The target is a PaaI family thioesterase from Halobacteria. Its binding site is mostly a run of β-strands and the loops between them, with hydrophobic, polar and charged side chains side by side.

Target sequence: MVTDREPHDVPEGSVDALQHYFDTQHEFLSWLGIEVEQLGDGKAVMSIPYQTKLTNKPPSGQESEGRDPIQGGVASTLVDVAGGMALRPYLDDPLEDSLATINLNVNYLRPATGDLRAEAQVVRAGGSVGVSEVLVTSETPDGAEEGIAYGTGAFRLFSGR

Starting minibinder, 90 residues: GIVERYLKEMKEQFAGEYQKAYDKLADAMDRYDEAIDAGASADKLKALGEELKEAFFAYEDVFIKWYKKRPGDEDREFKRVTFNNYDALQ

A model of the two together, with the target as the first chain:
Amino acid sequence: MVTDREPHDVPEGSVDALQHYFDTQHEFLSWLGIEVEQLGDGKAVMSIPYQTKLTNKPPSGQESEGRDPIQGGVASTLVDVAGGMALRPYLDDPLEDSLATINLNVNYLRPATGDLRAEAQVVRAGGSVGVSEVLVTSETPDGAEEGIAYGTGAFRLFSGR
Amino acid sequence: GIVERYLKEMKEQFAGEYQKAYDKLADAMDRYDEAIDAGASADKLKALGEELKEAFFAYEDVFIKWYKKRPGDEDREFKRVTFNNYDALQ
């Protein structure tokens, strides 16, 4: 018998608490400049500002016109992190229970030449497997948003079941 | 926001395809969960994991098909990358 999980309420201050954890305890995500914007209601929203250290540079000796695109692996990291964080409120213990990534599928739609913003949404939280979908957008030169990656993450939920 | 607009438009315009893909994904997730609860062998979990992977692709493909029909995005080639760790769940 399979029963979908119900999420716990996300306490006030959880966004700030997660941001502090990333800034002080997670060297890789801190180096990426990850920013937490929203948690709860089956969602996690995170961003990474545009940074030249994250871009694909043209070969030596070429002048670049306009912004070099951010390496696709940065968007994939956002799919994994935001996708998993969207599912955490569905665990019996959102803070202590383990998640493990089973599968990530990422479709790179367009080059990313501005700040990245990922919105993850839980598709379904089963007893042992949860699935999130994530759209990553980037700011265009004229200030609009454009979808640059769409993916799903499937996560094994090590939580009482 | 843009994410909510994209998903709403996709689900309205491709409602039948979306529901079929969601149902296939939900069924694959249910079978995987039942196998975990039953203590299924590593080989069975691997096979069910491949079915789950195929259901993930089918689910994603609805969004991608919708996205490719947007003005200015027709026939755009997309790069797809998959990362799997099914062996870690044995």

The binder lays three helices across the site and pairs a short strand with the target backbone from L104 to Y108. All structures and binding effects described here are computed rather than measured, and may be mistaken. Each variant is made from the reference, the best design so far, and compared with it. The starting design is the first reference.

The predicted consequence of E to D at position 34 is preserved binding. The glutamate, on the binder's second helix, rests against target V2. Aspartate keeps the charge but is one carbon shorter and hardly reaches the valine, which suggests that this contact contributes little. The reference stays as it is.

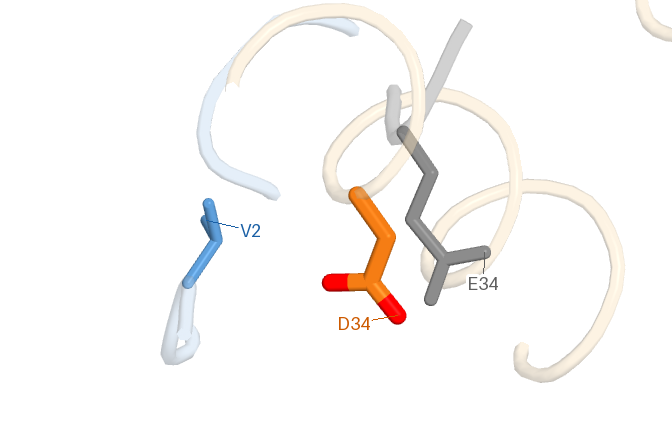
E to D at position 34 beside target V2, with the old side chain gray, the new one orange and the target in blue. Only one of the repeated predictions is pictured each time, with dashes for its possible hydrogen bonds; the text follows the consensus of the predictions, so the two can differ.

The variant with D to I at position 30 and E to L at position 34 is predicted to preserve affinity. Leucine takes over the contact with target V2, while isoleucine gives up a salt bridge to target R124 and only grazes it. Removing both charges at no net cost suggests that the salt bridge is dispensable. Neither edit is kept.

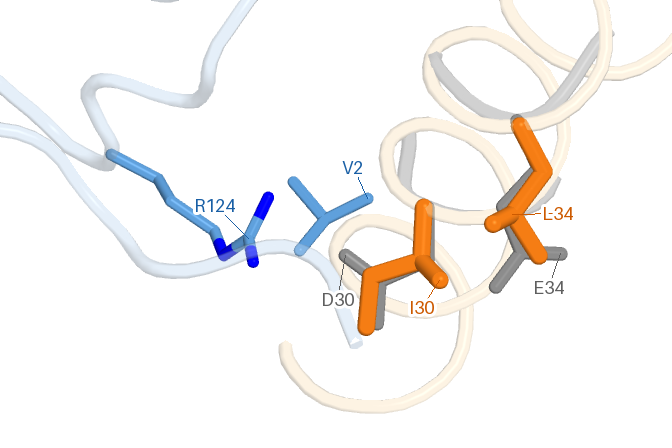
D to I at position 30 and E to L at position 34, with target V2 and R124.

With V to L at position 3, the modelled hold of the binder on the target tightens. The valine, in the first helix, lies against target E119 and L135. Leucine keeps these contacts and extends to target E133. The backbone at binder positions 2 and 3 also gains hydrogen bonds to target E119, and binder I2 meets target L135. The longer side chain probably seats the start of the helix more snugly. This variant becomes the reference.

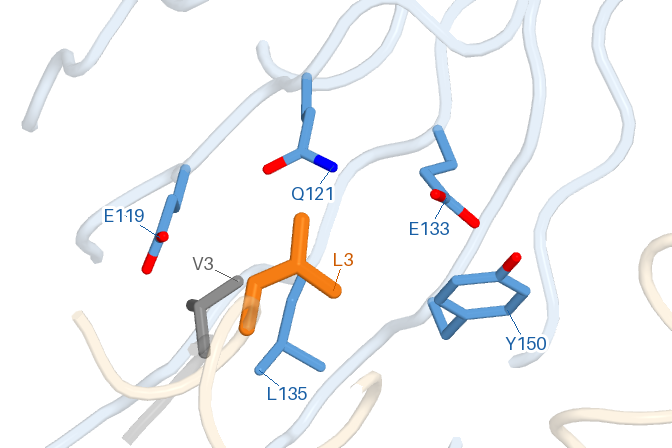
V to L at position 3, with target E119, Q121, E133, L135 and Y150.

For Y to F at position 67 together with Q to T at position 90, the computed binding verdict is neutral. Either ring at position 67, in the third helix, leans on target L109, so the hydroxyl appears unnecessary. At the binder's C-terminus, neither glutamine nor threonine makes a lasting contact in this comparison. Both edits are set aside.

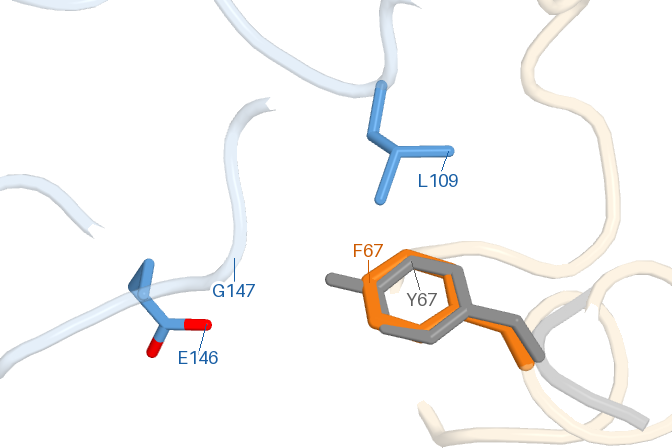
Y to F at position 67, with target L109, E146 and G147.

The expected result of D to A at position 33 and R to L at position 80 is preserved binding. The aspartate touches target G127 and S128 and hydrogen-bonds to the backbone of the latter, whereas alanine settles against target V129. In the binder's strand, leucine loses the arginine's hydrogen bond to target N107. New contacts, including a hydrogen bond from binder Y22 to target R124, may offset these losses. The reference is unchanged.

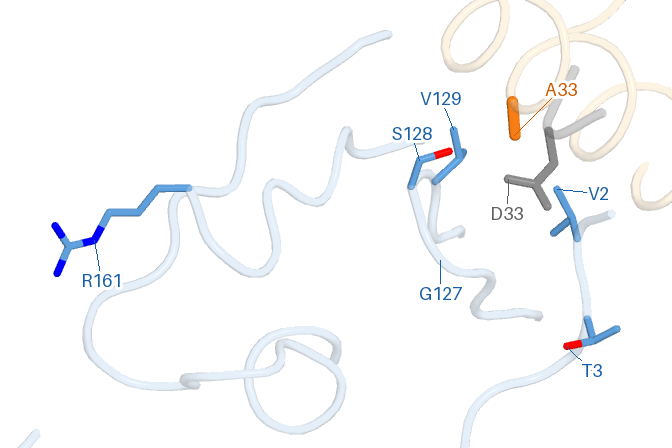
D to A at position 33, with target V2, G127, S128, V129 and R161.

The variant V to Q at position 81 is classed by the prediction as affinity-preserving. Both residues pair with the backbone of target V106 and lie against target Y108. Glutamine adds a hydrogen bond to that tyrosine, but a polar group must give up water to form such a bond, which may explain the lack of gain. Valine stays.

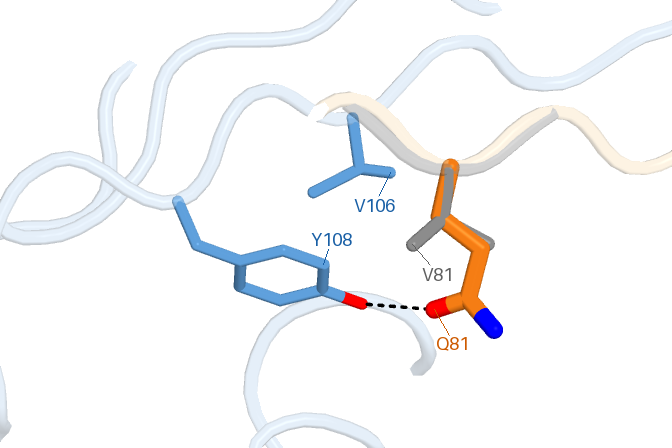
V to Q at position 81, with target V106 and Y108.

With Y to V at position 32 and F to V at position 78, the binder's predicted grip tightens. Valine at 32, in the second helix, retains the contact with target V129. Valine at 78, in the loop before the strand, still meets target L109 and now touches N107 too. The backbone of binder A88 and L89 also gains hydrogen bonds to target R156. Compact side chains may let the surfaces fit better than the rings do, though the benefit cannot be assigned to either edit alone. Both enter the reference.

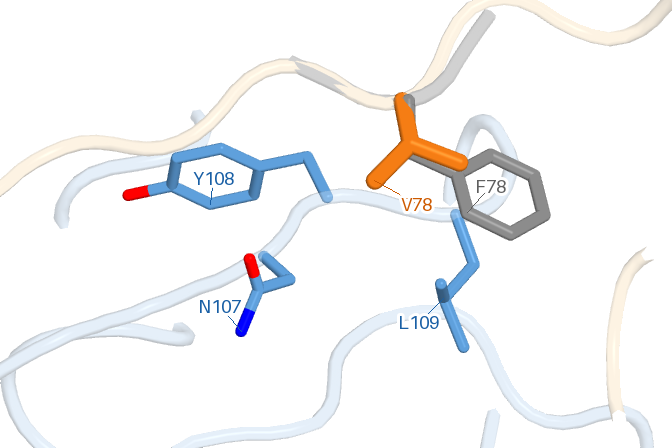
F to V at position 78, with target N107, Y108 and L109.

For G to S at position 1, the predicted verdict on binding is neutral. Glycine only brushes target E119, while serine forms a hydrogen bond to it. A bond at a chain end, likely mobile and exposed to water, may be worth little. The edit is not carried forward.

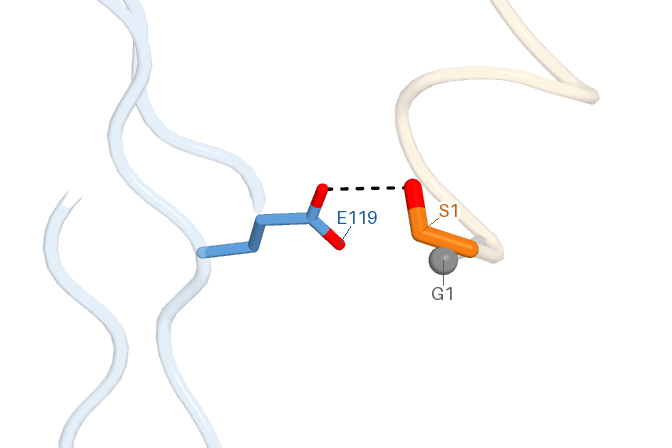
G to S at position 1, with target E119.

The modelled consequence of N to Y at position 84 is preserved binding. This strand residue trades a hydrogen bond to target N103 for packing against it. Binder F83 also loses a backbone hydrogen bond to that asparagine, and the broad surface of the ring may make up the difference. The reference keeps N84.

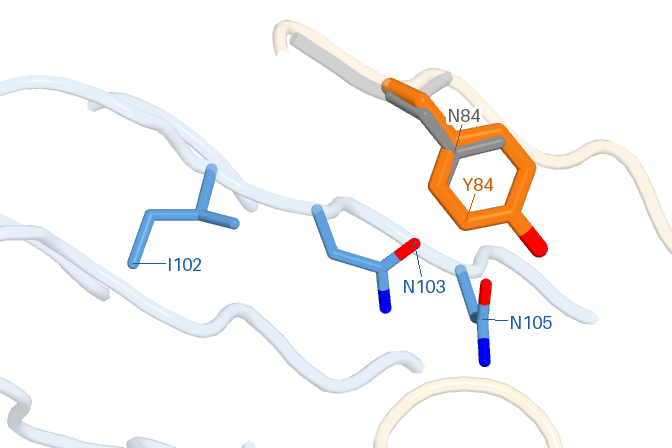
N to Y at position 84, with target I102, N103 and N105.

The variant Y to F at position 59 is computed to be affinity-preserving. The tyrosine, in the third helix, touches target V123 and E133 and hydrogen-bonds to the glutamate. Phenylalanine retains only the contact with the valine, so the hydroxyl seems to add little. The edit is not adopted.

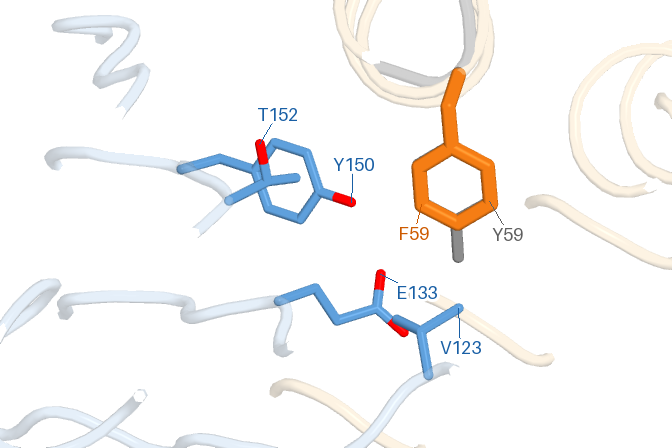
Y to F at position 59, with target V123, E133, Y150 and T152.

With L to F at position 3 and Y to V at position 67, the expected hold on the target is unchanged. Phenylalanine keeps the leucine's contacts and spreads onto target E133, V134 and Y150, but binder I2 parts from target L135 and T137. Valine at 67 no longer reaches target L109, which binder R76 engages instead. Gains and losses appear to balance, and the reference stands.

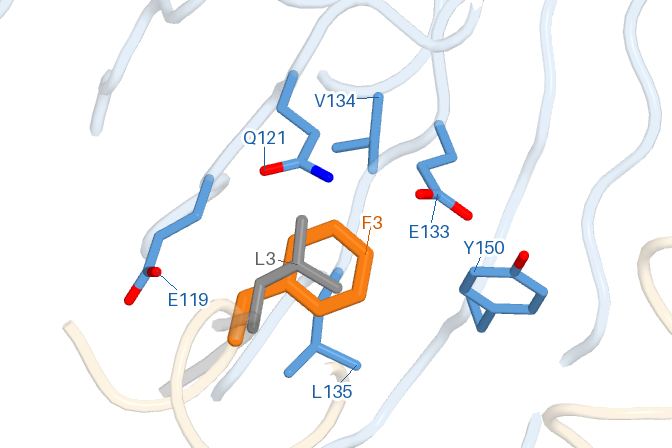
L to F at position 3, with target E119, E133, V134, L135 and Y150.

Looking at L to F at position 52, the computed binding verdict is neutral. Leucine, in the third helix, only skims target V129 and A154, whereas phenylalanine presses on both and on target V131. Meanwhile binder V32 loses touch with target V129, and binder Y59 with target V123. The ring may gain its contacts at its neighbours' expense. Leucine is retained.

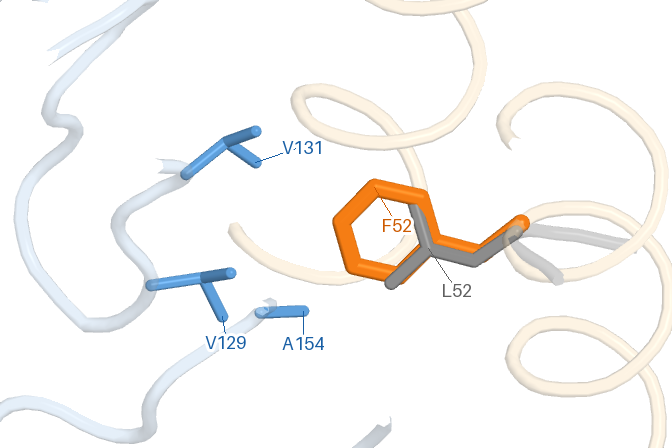
L to F at position 52, with target V129, V131 and A154.

The predicted consequence of V to K at position 32 is weakened binding. Valine sits against target V129, which lysine scarcely contacts. The backbone of binder L89 and Q90 also loses its hydrogen bonds to target R156, and binder D30 comes near the like charge of target D4. A long, charged side chain seems a poor partner for this nonpolar spot and may disturb the surrounding fit. The reference keeps valine.

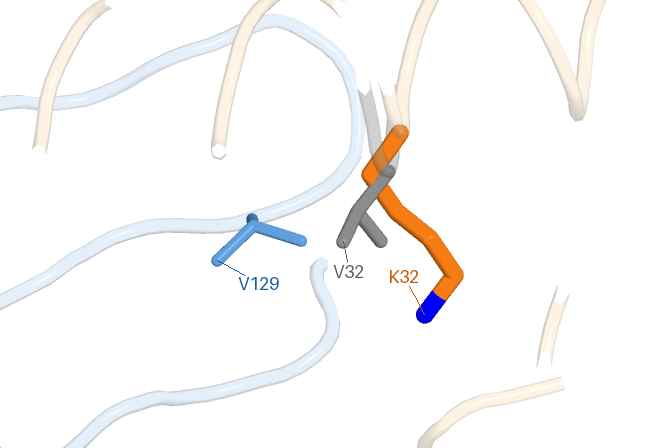
V to K at position 32, with target V129.

The variant F to P at position 57 is modelled as affinity-preserving. Phenylalanine covers target N105, while proline makes no consistent contact, and binder E60 loses its hydrogen bond to the same asparagine. Proline also tends to disrupt a helix, and the contacts do not readily explain why it is tolerated here. The edit is dropped.

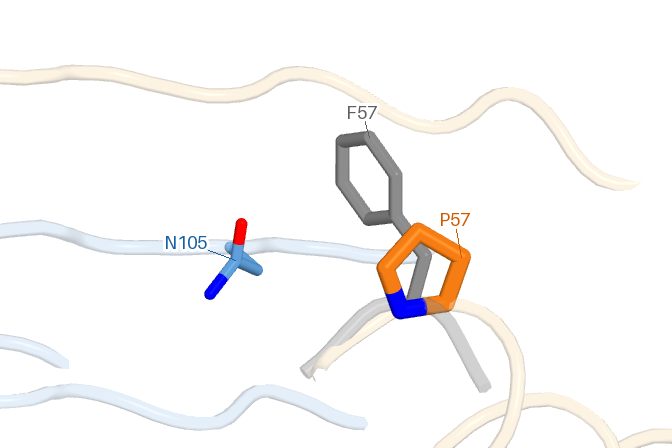
F to P at position 57, with target N105.

With K to L at position 53 and Y to V at position 67, the computed hold stays the same. Both lysine and leucine at 53 remain at the fringe of target N103 and N105. Valine at 67 again lets go of target L109, and binder R76 again moves in to touch that leucine and hydrogen-bond to its backbone, possibly in compensation. Neither edit is retained.

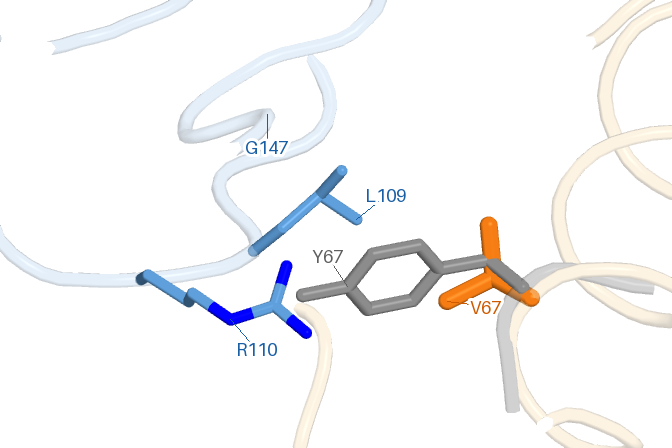
Y to V at position 67, with target L109, R110 and G147.

For F to Q at position 56, the predicted binding verdict is favorable. The phenylalanine, in the third helix, lies over a mixed patch of the target: nonpolar V131 and A154, and polar N103 and T152. Glutamine replaces this packing with hydrogen bonds to the polar pair. Binder L25 now contacts target V131 and binder E60 bonds to the backbone of target T152, although binder F83 and N84 lose hydrogen bonds to target N103. The likely advantage is that an amide can satisfy polar groups that a ring merely covers. This variant becomes the reference.

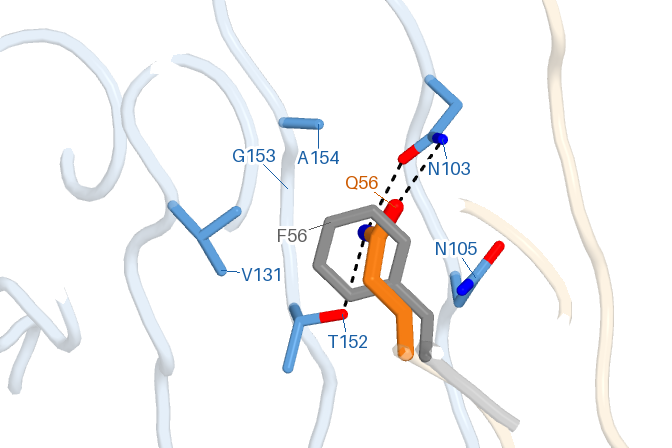
F to Q at position 56, with target N103, N105, V131, T152 and A154.

The expected consequence of D to Y at position 30 is preserved binding. The salt bridge to target R124 disappears, and tyrosine rests on target V2 instead. As with isoleucine at this position, the charge pair appears replaceable. Aspartate remains in the reference.

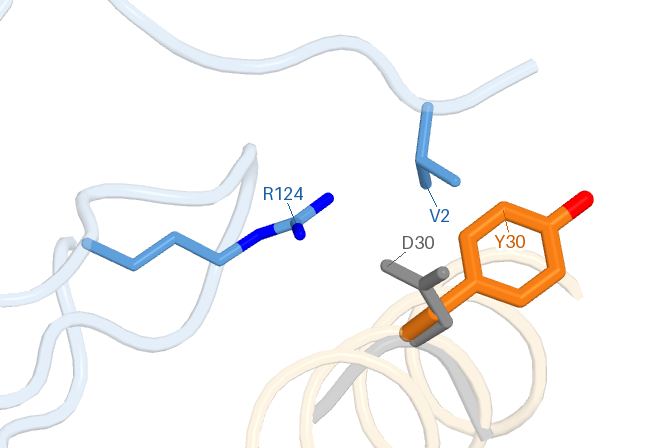
D to Y at position 30, with target V2 and R124.

The variant Y to E at position 67 is predicted to leave affinity intact. Glutamate maintains the contact with target L109 and adds a salt bridge to target R110. However, the salt bridge between binder R70 and target E146 is lost, so one charge pair may simply stand in for another. The edit is not kept.

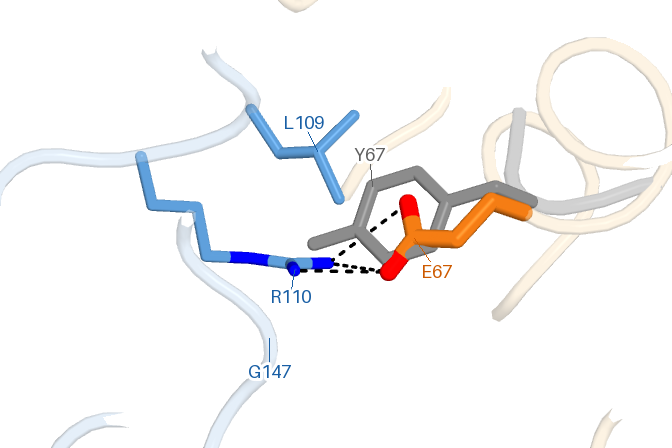
Y to E at position 67, with target L109, R110 and G147.

The best design overall carries V to L at position 3, Y to V at position 32, F to Q at position 56 and F to V at position 78. It is predicted to bind far better than the starting design, and its interface is modelled with confidence.

Final sequence: GILERYLKEMKEQFAGEYQKAYDKLADAMDRVDEAIDAGASADKLKALGEELKEAQFAYEDVFIKWYKKRPGDEDREVKRVTFNNYDALQ

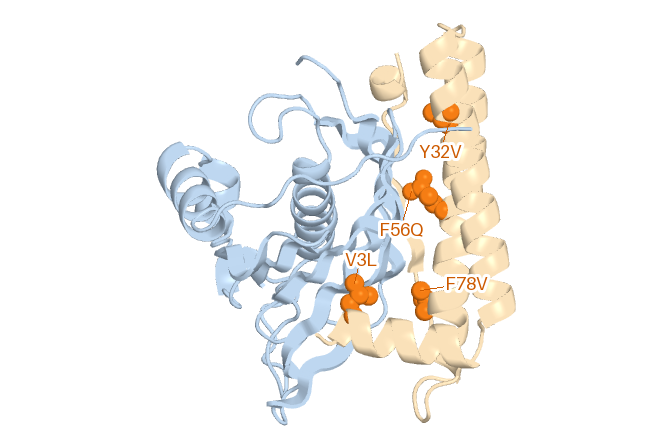
The final complex, with the target pale blue, the binder pale orange and the side chains that differ from the start as orange spheres.

The predictions favor a binder that combines backbone pairing with side chains matched to each patch in size and polarity. Binder K79, V81, F83 and N85 pair with the backbone of target Y108, V106, L104 and I102, and the backbone of the binder's tail bonds to target R156. Binder I2, L3 and Y6 gather around target L135, while binder L25, M29 and V32 cover target V129 and V131. Many of these binder positions are never varied, so their importance is inferred from the structure alone.

At position 3, the predictions prefer leucine to valine, and phenylalanine, tried alongside another edit, brings nothing further. Compact hydrophobic residues at positions 32 and 78 are favored as a pair over aromatic ones. At position 56, glutamine is favored over phenylalanine, joining binder E60 in hydrogen bonding to the polar patch of target N103, N105, N107 and T152.

The choices to avoid are lysine at position 32, facing target V129, and a nonpolar ring at position 56. Positions 1, 30, 34, 67 and 81 accept the alternatives tried without a predicted change in binding, even when these add a hydrogen bond or a salt bridge. The predictions favor judging each new contact together with what its neighbours gain or lose.